# Substitutions in a minibinder against an Mce-associated membrane protein

## The starting design

The starting design was an 82-residue minibinder with three helices, modelled against an Mce-associated membrane protein from Nocardioides marmoriginsengisoli, possibly a single domain of it.

Target sequence: MVLVVGSVLSGVAIYRHSHLTDEPLSFSNSGAYVPDAEDASKVKAVAEQYALRMDNLDSADISGYVKRVGELLTTKYRTDFVKVEPLLVAAYAKEKFTTQGFVRATGIVTEDADSATVLVVHDKVKTPTTGQPEATAYRWTVELRKVDGDWLVDNFDDPDDNPEGS

Starting binder sequence: QIEFSEKQRRILRLLLRMFKHIMGSSSDLSSDDEDEIIEILYELFRYYFGDFNSDDDDDDSDESREIIRRLFERLFRLLRRQ

Computed backbone of the complex, before any changes:
């Protein structure tokens, strides 16, 4: 509440009541935005869930996989994600395997009032019906946006797959 | 070379990322291999979303299924020899 803190930070908070928002009030030189603990916890949790849902797949239920991932996405990203579903279903129609993910760590790289980037370190184990399980390690950056009070995933990047970025 | 719209390019790249992720394959594809994969994904996209023929119900033949099967075989060969 800028009105309460305005007296301590002098006339800037008093003069600019228009900055009375949901954002934590900060006038320090450390930054214009200071994340609250609840938002920081939410963005890490959503990024972790995104990685887990992307890593948890039963080849017999690609449609369920796409739906579960899609629930975490912005409308823009979900629209693209749903468009690729028929090809994924067709490609794996006769495949029999499962994958399971484990998140080892998350860390906020950047965070603003309505956007965030979270680093997620996670492992995926693919278990075929026959043969040996195979593990893959990932280090993703997950981009999130706050839409109508909800933190949603808008993109991700895997430097090993796309080192120059998108 | 096929010219793609920005939306088509975004969708095809997402599709490639999803195939790579689900397969667990390495990202060390050459640019020539990546370009060939994108073209294959474009052809598959056309078959499933009707760009090839607006009357898809009229041409659900064994020949169309064979073309799709061969496209998937080429795709998986380029992505990974397993």
């Amino acid at each position: 509440m800028v009105l309460v803190v305005g007296s301590v930070l002098s006339g800037v908070a008093i003069y600019r009541h228009s900055h009375l928002t949901d954002e934590p009030l900060s006038f320090s030189n450390s930054g214009a935005y200071v994340p609250d603990a609840e938002d920081a916890s939410k963005v890490k949790a959503v990024a972790e869930q995104y990685a887990l849902r992307m890593d948890n797949l039963d080849s017999a239920d690609i449609s369920g996989y796409v739906k579960r991932v899609g629930e975490l996405l912005t409308t823009k990203y979900r629209t693209d994600f749903v468009k690729v579903e028929p090809l994924l279903v067709a490609a794996y129609a006769k495949e029999k395997f499962t994958t399971q993910g484990f998140v080892r760590a998350t860390g906020i790289v950047t965070e603003d009032a309505d956007s965030a980037t979270v680093l997620v370190v996670h492992d995926k184990v693919k278990t075929p019906t026959t043969g040996q399980p195979e593990a893959t390690a990932y280090r993703w950056t997950v981009e999130l946006r706050k839409v109508d009070g909800d933190w949603l995933v808008d993109n991700f990047d895997d430097p090993d797959d796309n080192p120059e970025g998108s | 070379q096929i010219e793609f719209s920005e939306k088509q390019r975004r969708i095809l790249r997402l599709l490639l990322r999803m195939f790579k992720h689900i397969m667990g394959s390495s990202s060390d594809l050459s640019s020539d291999d990546e370009d060939e994969i994108i073209e294959i994904l474009y052809e598959l996209f056309r078959y499933y979303f009707g760009d090839f023929n607006s009357d898809d119900d009229d041409d659900d033949s064994d020949e169309s299924r064979e073309i799709i099967r061969r496209l998937f075989e080429r795709l998986f060969r380029l992505l990974r020899r397993q």

Binder helix 1 made most of the contacts. Its R10 formed a salt bridge with target D80, its L14, L15, M18, F19 and I22 lay along a largely hydrophobic surface, and its H21 hydrogen-bonded to target D55 and Y138. Helices 2 and 3 leaned on the target helix carrying L87, A90 and A91.

Every structure and binding effect here, however plausible, was computed rather than measured. Each trial substituted binder residues in the baseline, the best design up to that point.

## Trial 1: L14->F, S27->T, L44->V, F72->W

Together, L14->F, S27->T, L44->V and F72->W sharply lowered predicted affinity. Binder L14 had nestled among target Y77, D80, F81 and V84, while L44 and F72 had rested on the same helix. The variant had no reliable placement, so crowding by the larger rings was only a possible explanation.

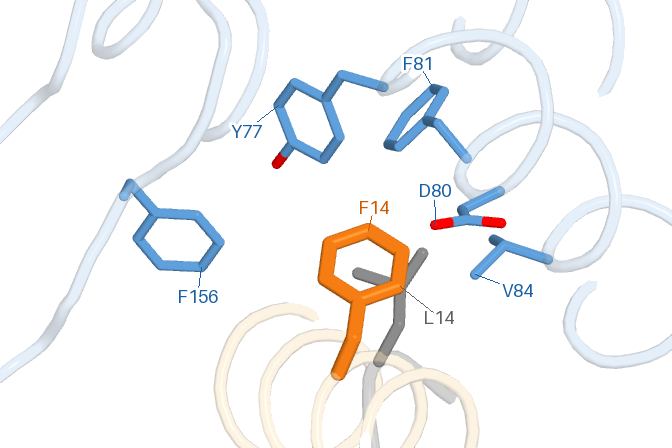
L14->F beside target Y77, D80, F81 and V84, with the old side chain gray, the new one orange and target residues blue. Dashes in these pictures mark polar contacts in a single prediction; the text goes by what most predictions agree on, which may be fewer bonds.

## Trial 2: L14->W

The L14->W variant was expected to bind far more weakly than the baseline. This substitution alone left the complex without a dependable model, suggesting that the space between target Y77, F81 and V84 could hold leucine but not a bulky indole.

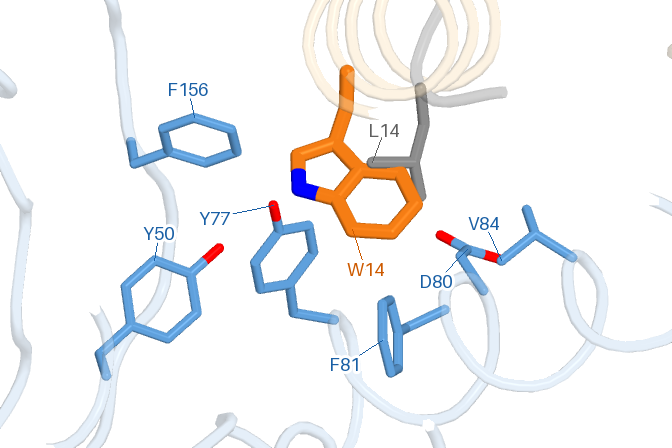
L14->W with target Y50, Y77, F81 and V84.

## Trial 3: H21->T

Swapping in H21->T gave a weaker predicted binder. Histidine had hydrogen-bonded to target D55, Y138 and the M54 backbone. Threonine kept backbone hydrogen bonds and packing against target K124 and W140, but lost D55 and M54. It was probably too short to span this polar site as the imidazole ring had.

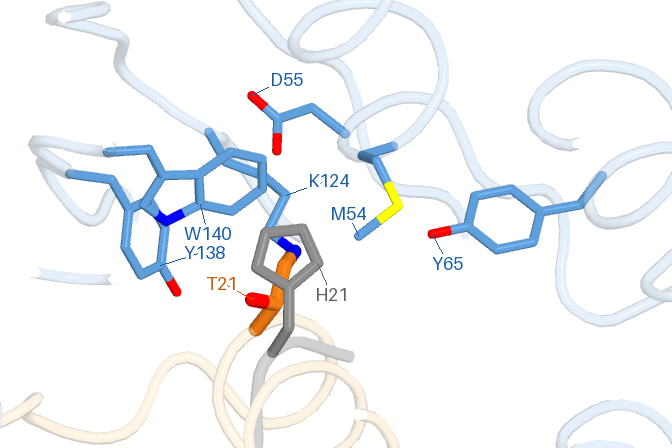
H21->T with target M54, D55, K124, Y138 and W140.

## Trial 4: R10->N, Y48->W

Built from the baseline, the R10->N, Y48->W variant was predicted to be much the weaker binder. No credible pose emerged. Asparagine could not replace the charge that arginine had offered target D80, and tryptophan added bulk where tyrosine had met target L87 and A90. Either could have been responsible.

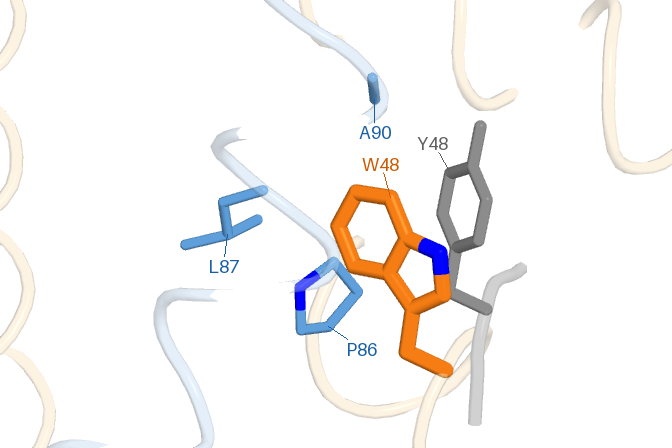
Y48->W with target P86, L87 and A90.

## Trial 5: L15->A

The L15->A variant bound more tightly than the baseline in the prediction. Leucine had touched target V84 and L87. Alanine kept only V84, while binder F19 gained contact with L87. The smaller side chain may have let the helices settle together more comfortably. L15->A was carried forward.

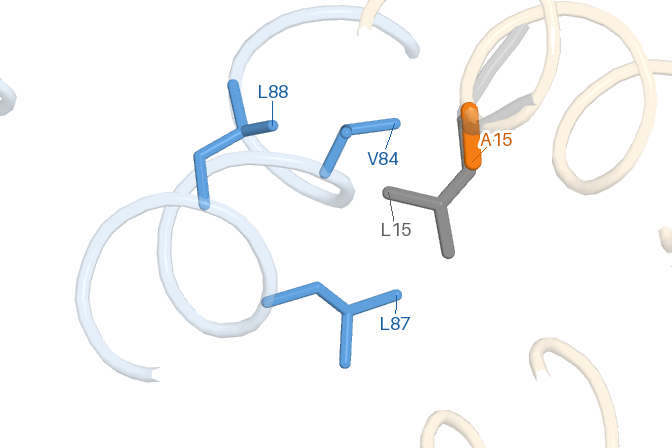
L15->A with target V84, L87 and L88.

## Trial 6: R10->A, R17->H, L41->D, F72->W

With R10->A, R17->H, L41->D and F72->W installed, the binder was predicted to be far inferior. Its position was unresolved. The substitutions removed the partner of target D80, shortened the residue that had reached the target F156 backbone, placed a charge near target L87 and enlarged a ring beside target A90. Their effects could not be separated.

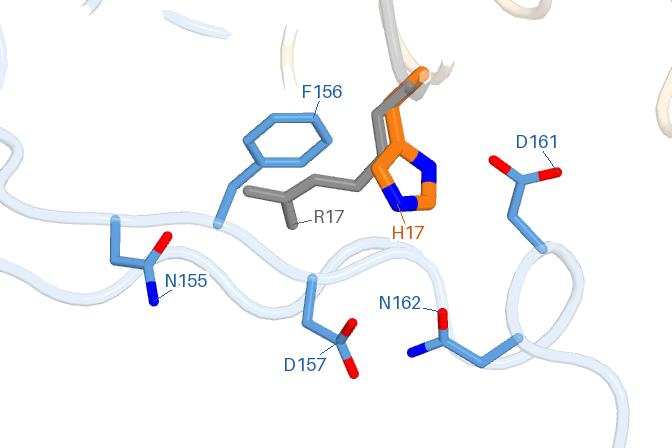
R17->H with target N155, F156 and D157.

## Trial 7: I22->M, F76->I

The pair I22->M and F76->I lowered predicted affinity. Methionine stayed in the hydrophobic pocket of target L57, L88 and Y92, exchanging contact with F97 for I62. Isoleucine lost the hold that binder F76 had on target A91 and Y92, a plausible but unisolated cause.

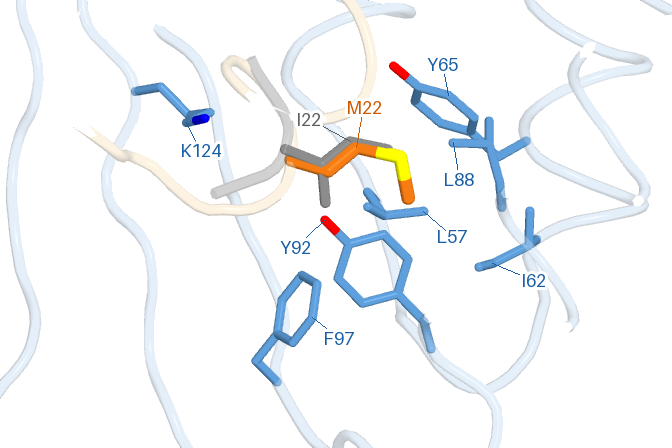
I22->M with target L57, I62, L88, Y92 and F97.

## Trial 8: H21->I, I22->W, G24->Q, F45->W

A variant with H21->I, I22->W, G24->Q and F45->W was expected to bind more weakly. Binder I21 could not make histidine's side-chain hydrogen bonds, W22 lacked the earlier contacts with target L88 and F97, and W45 only grazed target K83 and L87. Binder Q24 added hydrogen bonding to the target E134 backbone, apparently too little to compensate.

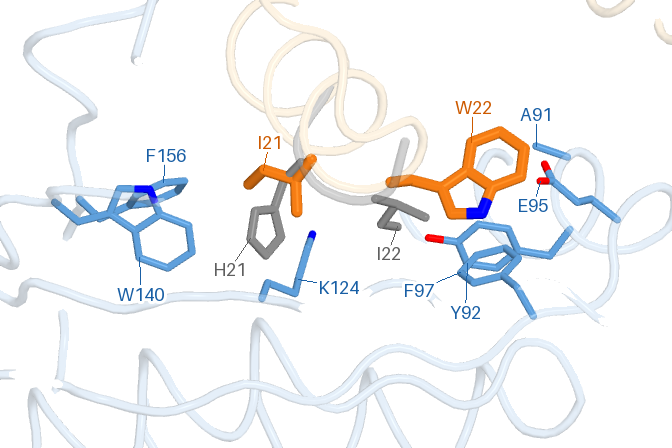
I22->W and H21->I with target Y92, F97, K124 and W140.

## Trial 9: K7->E, I22->F

Introducing K7->E and I22->F produced a stronger predicted binder. Lysine had sat near the like-charged target K83, whereas glutamate formed a salt bridge with it. Phenylalanine kept target L57, L88 and Y92, gave up F97, reached I62 and Y65, and made a backbone hydrogen bond to K126. Charge pairing and a better-filled pocket could both have helped. Both substitutions entered the baseline.

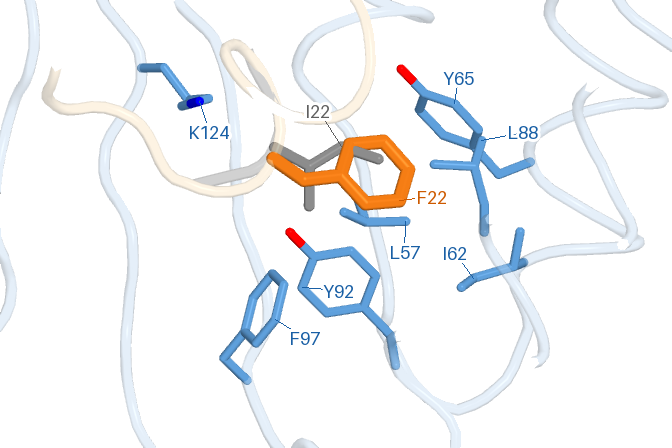
I22->F with target L57, I62, Y65, L88 and Y92.

## Trial 10: R10->G, A15->I, F22->M, G24->I

The variant carrying R10->G, A15->I, F22->M and G24->I was by far the weaker in predicted binding, with no trustworthy pose. It gave up the salt bridge to target D80 and the pocket-filling ring, and restored bulk beside target V84. Isoleucine may also have strained the loop where glycine had bonded to target T136.

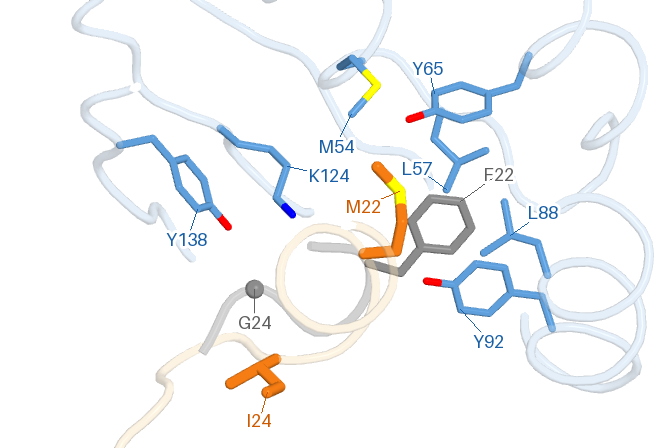
F22->M and G24->I with target L57, Y65, Y92 and K124.

## Trial 11: R10->Q, F19->Q, S25->A, F45->H

Combining R10->Q, F19->Q, S25->A and F45->H left the binder much less tightly bound in the prediction. It could not be placed with confidence. Binder F19 had covered target L87, L88, A91 and Y92, and F45 had touched L87. Polar replacements probably suited this greasy surface poorly, although the R10 salt bridge was also removed.

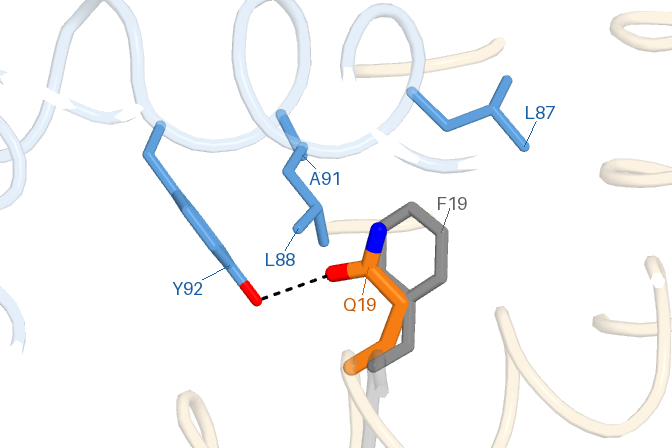
F19->Q with target L87, L88, A91 and Y92.

## Trial 12: I11->M, K20->Q, L44->Y, Y48->R

With I11->M, K20->Q, L44->Y and Y48->R in place, predicted binding was greatly inferior. Binder M11 and Y44 kept their predecessors' partners, but Q20 lost the salt bridge to target D161 and R48 lost contact with target L87. The bridge from binder E7 to target K83 also disappeared. These losses presumably outweighed new packing on target Y92 and D157.

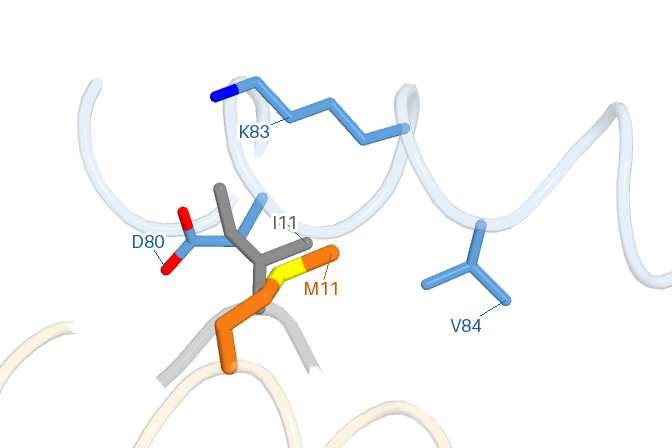
I11->M with target D80, K83 and V84.

## Trial 13: M23->L

On its own, M23->L cut predicted affinity steeply. Methionine had only brushed target Y92 and K126, while leucine packed against Y92 and F97. However, binder M18 lost its packing on target M54, H21 its hydrogen bond to that residue's backbone, and F22 its contact with target I62. The branched side chain may have levered helix 1 out of position.

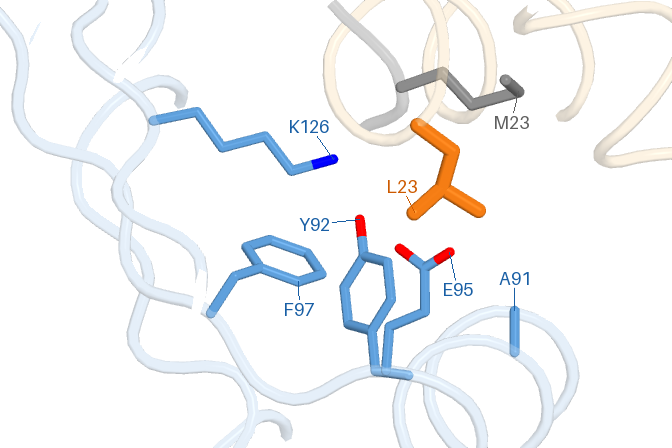
M23->L with target Y92, F97 and K126.

## Trial 14: L14->I, S27->E, F45->M, F76->L

The L14->I, S27->E, F45->M and F76->L variant was expected to bind more weakly than the baseline. Binder I14 and M45 preserved their contacts, but L76 no longer held target A91 and Y92, echoing trial 7. Binder E27 found no steady partner, and H21 again lost its bond to the target M54 backbone. No single cause was isolated.

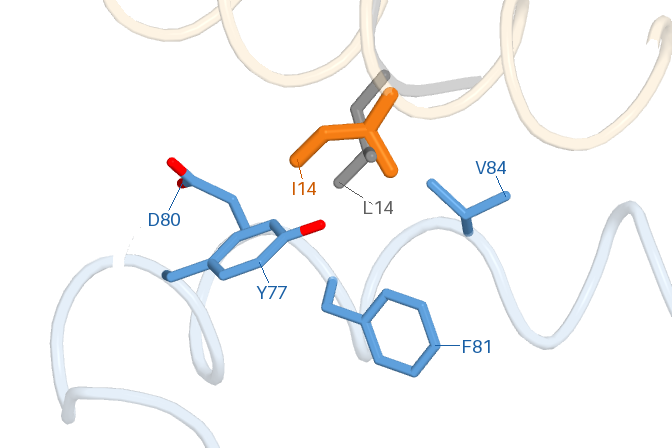
L14->I with target Y77, D80, F81 and V84.

## Trial 15: L14->I, R17->K, D28->P, Y48->H

Swapping in L14->I, R17->K, D28->P and Y48->H made a stronger predicted binder. Isoleucine retained leucine's partners. Lysine kept arginine's contacts with target F156, adding a hydrogen bond to N155 and a salt bridge to D157. Proline packed on target D161, where aspartate had made no steady contact, and histidine touched target A90 in place of L87. A better match to the acidic patch was a likely contributor, though no substitution could take sole credit. All were carried forward.

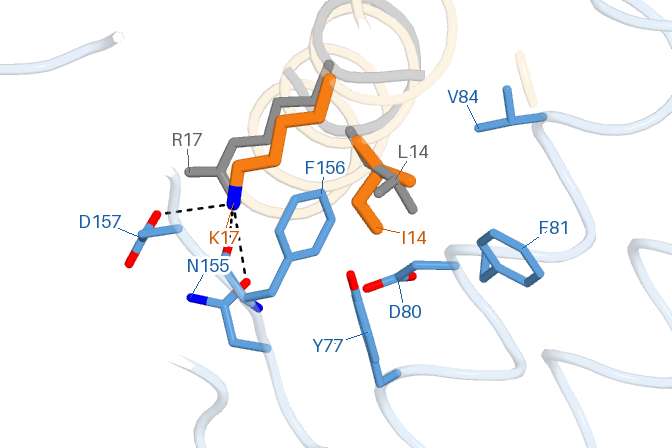
L14->I and R17->K with target Y77, F81, N155, F156 and D157.

## Trial 16: F19->R, F22->L, G24->W, S25->A

Made from the new baseline, the F19->R, F22->L, G24->W and S25->A variant was predicted to be far weaker. No convincing complex formed. It put a charge against the hydrophobic patch around target L88, removed the ring that had reached target I62 and Y65, and added bulk near target T136. Any of these might have disrupted binding.

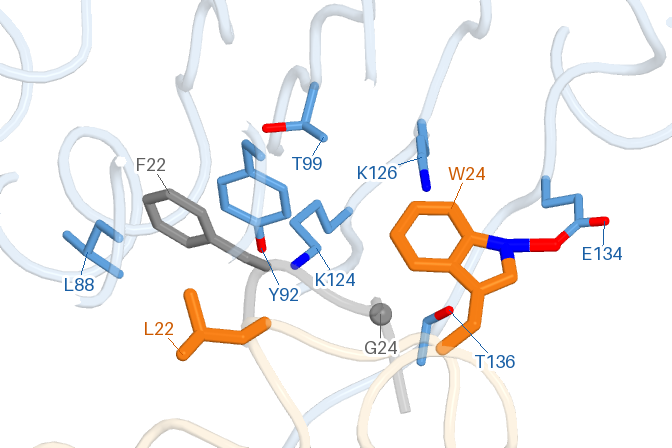
F22->L and G24->W with target L88, Y92, K126 and T136.

## Trial 17: K20->R

The K20->R variant was predicted to bind about as tightly as the baseline. Arginine kept the salt bridge to target D161 but not lysine's packing there, and binder P28 shifted from target D161 to P163. Either positive side chain seemed adequate, and the baseline kept lysine.

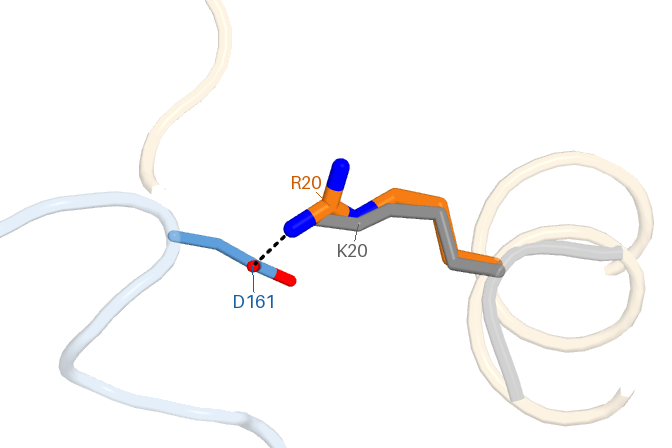
K20->R with target D161.

## The final design

The best design came from trial 15 and carried K7->E, L14->I, L15->A, R17->K, I22->F, D28->P and Y48->H. It had a confidently modelled interface and was predicted to bind far better than the starting design.

Final binder sequence: QIEFSEEQRRILRIALKMFKHFMGSSSPLSSDDEDEIIEILYELFRYHFGDFNSDDDDDDSDESREIIRRLFERLFRLLRRQ

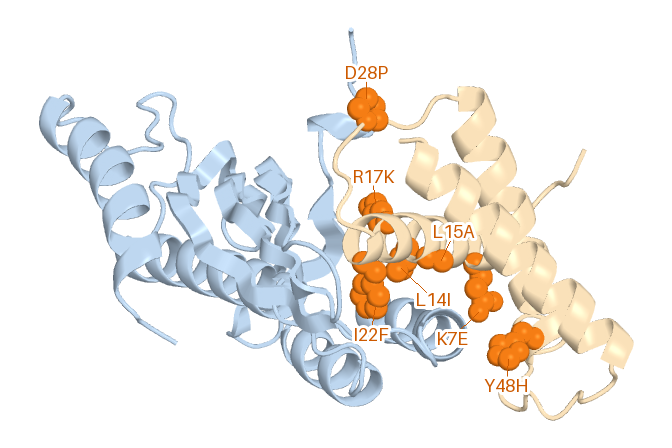
The final complex, with the target pale blue, the binder pale orange and side chains that differ from the start as orange spheres.

## What this target wants from a binder

The predictions favored a hydrophobic face on binder helix 1: leucine or isoleucine at 14, a small alanine at 15, and phenylalanine at 19 and 22, around the never-varied M18. Histidine at 21 suited the polar site at target D55 and Y138, and binder F76 reached target A91 and Y92 where aliphatic replacements did not.

Around that core, the favored designs paired binder E7 with target K83, R10 with D80, K17 with D157, and lysine or arginine at 20 with D161. Support for individual charges, and for the rings at 19, 22 and 76, came mostly from combined substitutions.

The clearest things to avoid were tryptophan at binder position 14, threonine at 21 and leucine at 23. Variants that made position 19 polar or replaced R10 or G24 also fared poorly, though always alongside other changes. Overall, the predictions favored side chains that fitted the surface while preserving their neighbors' contacts.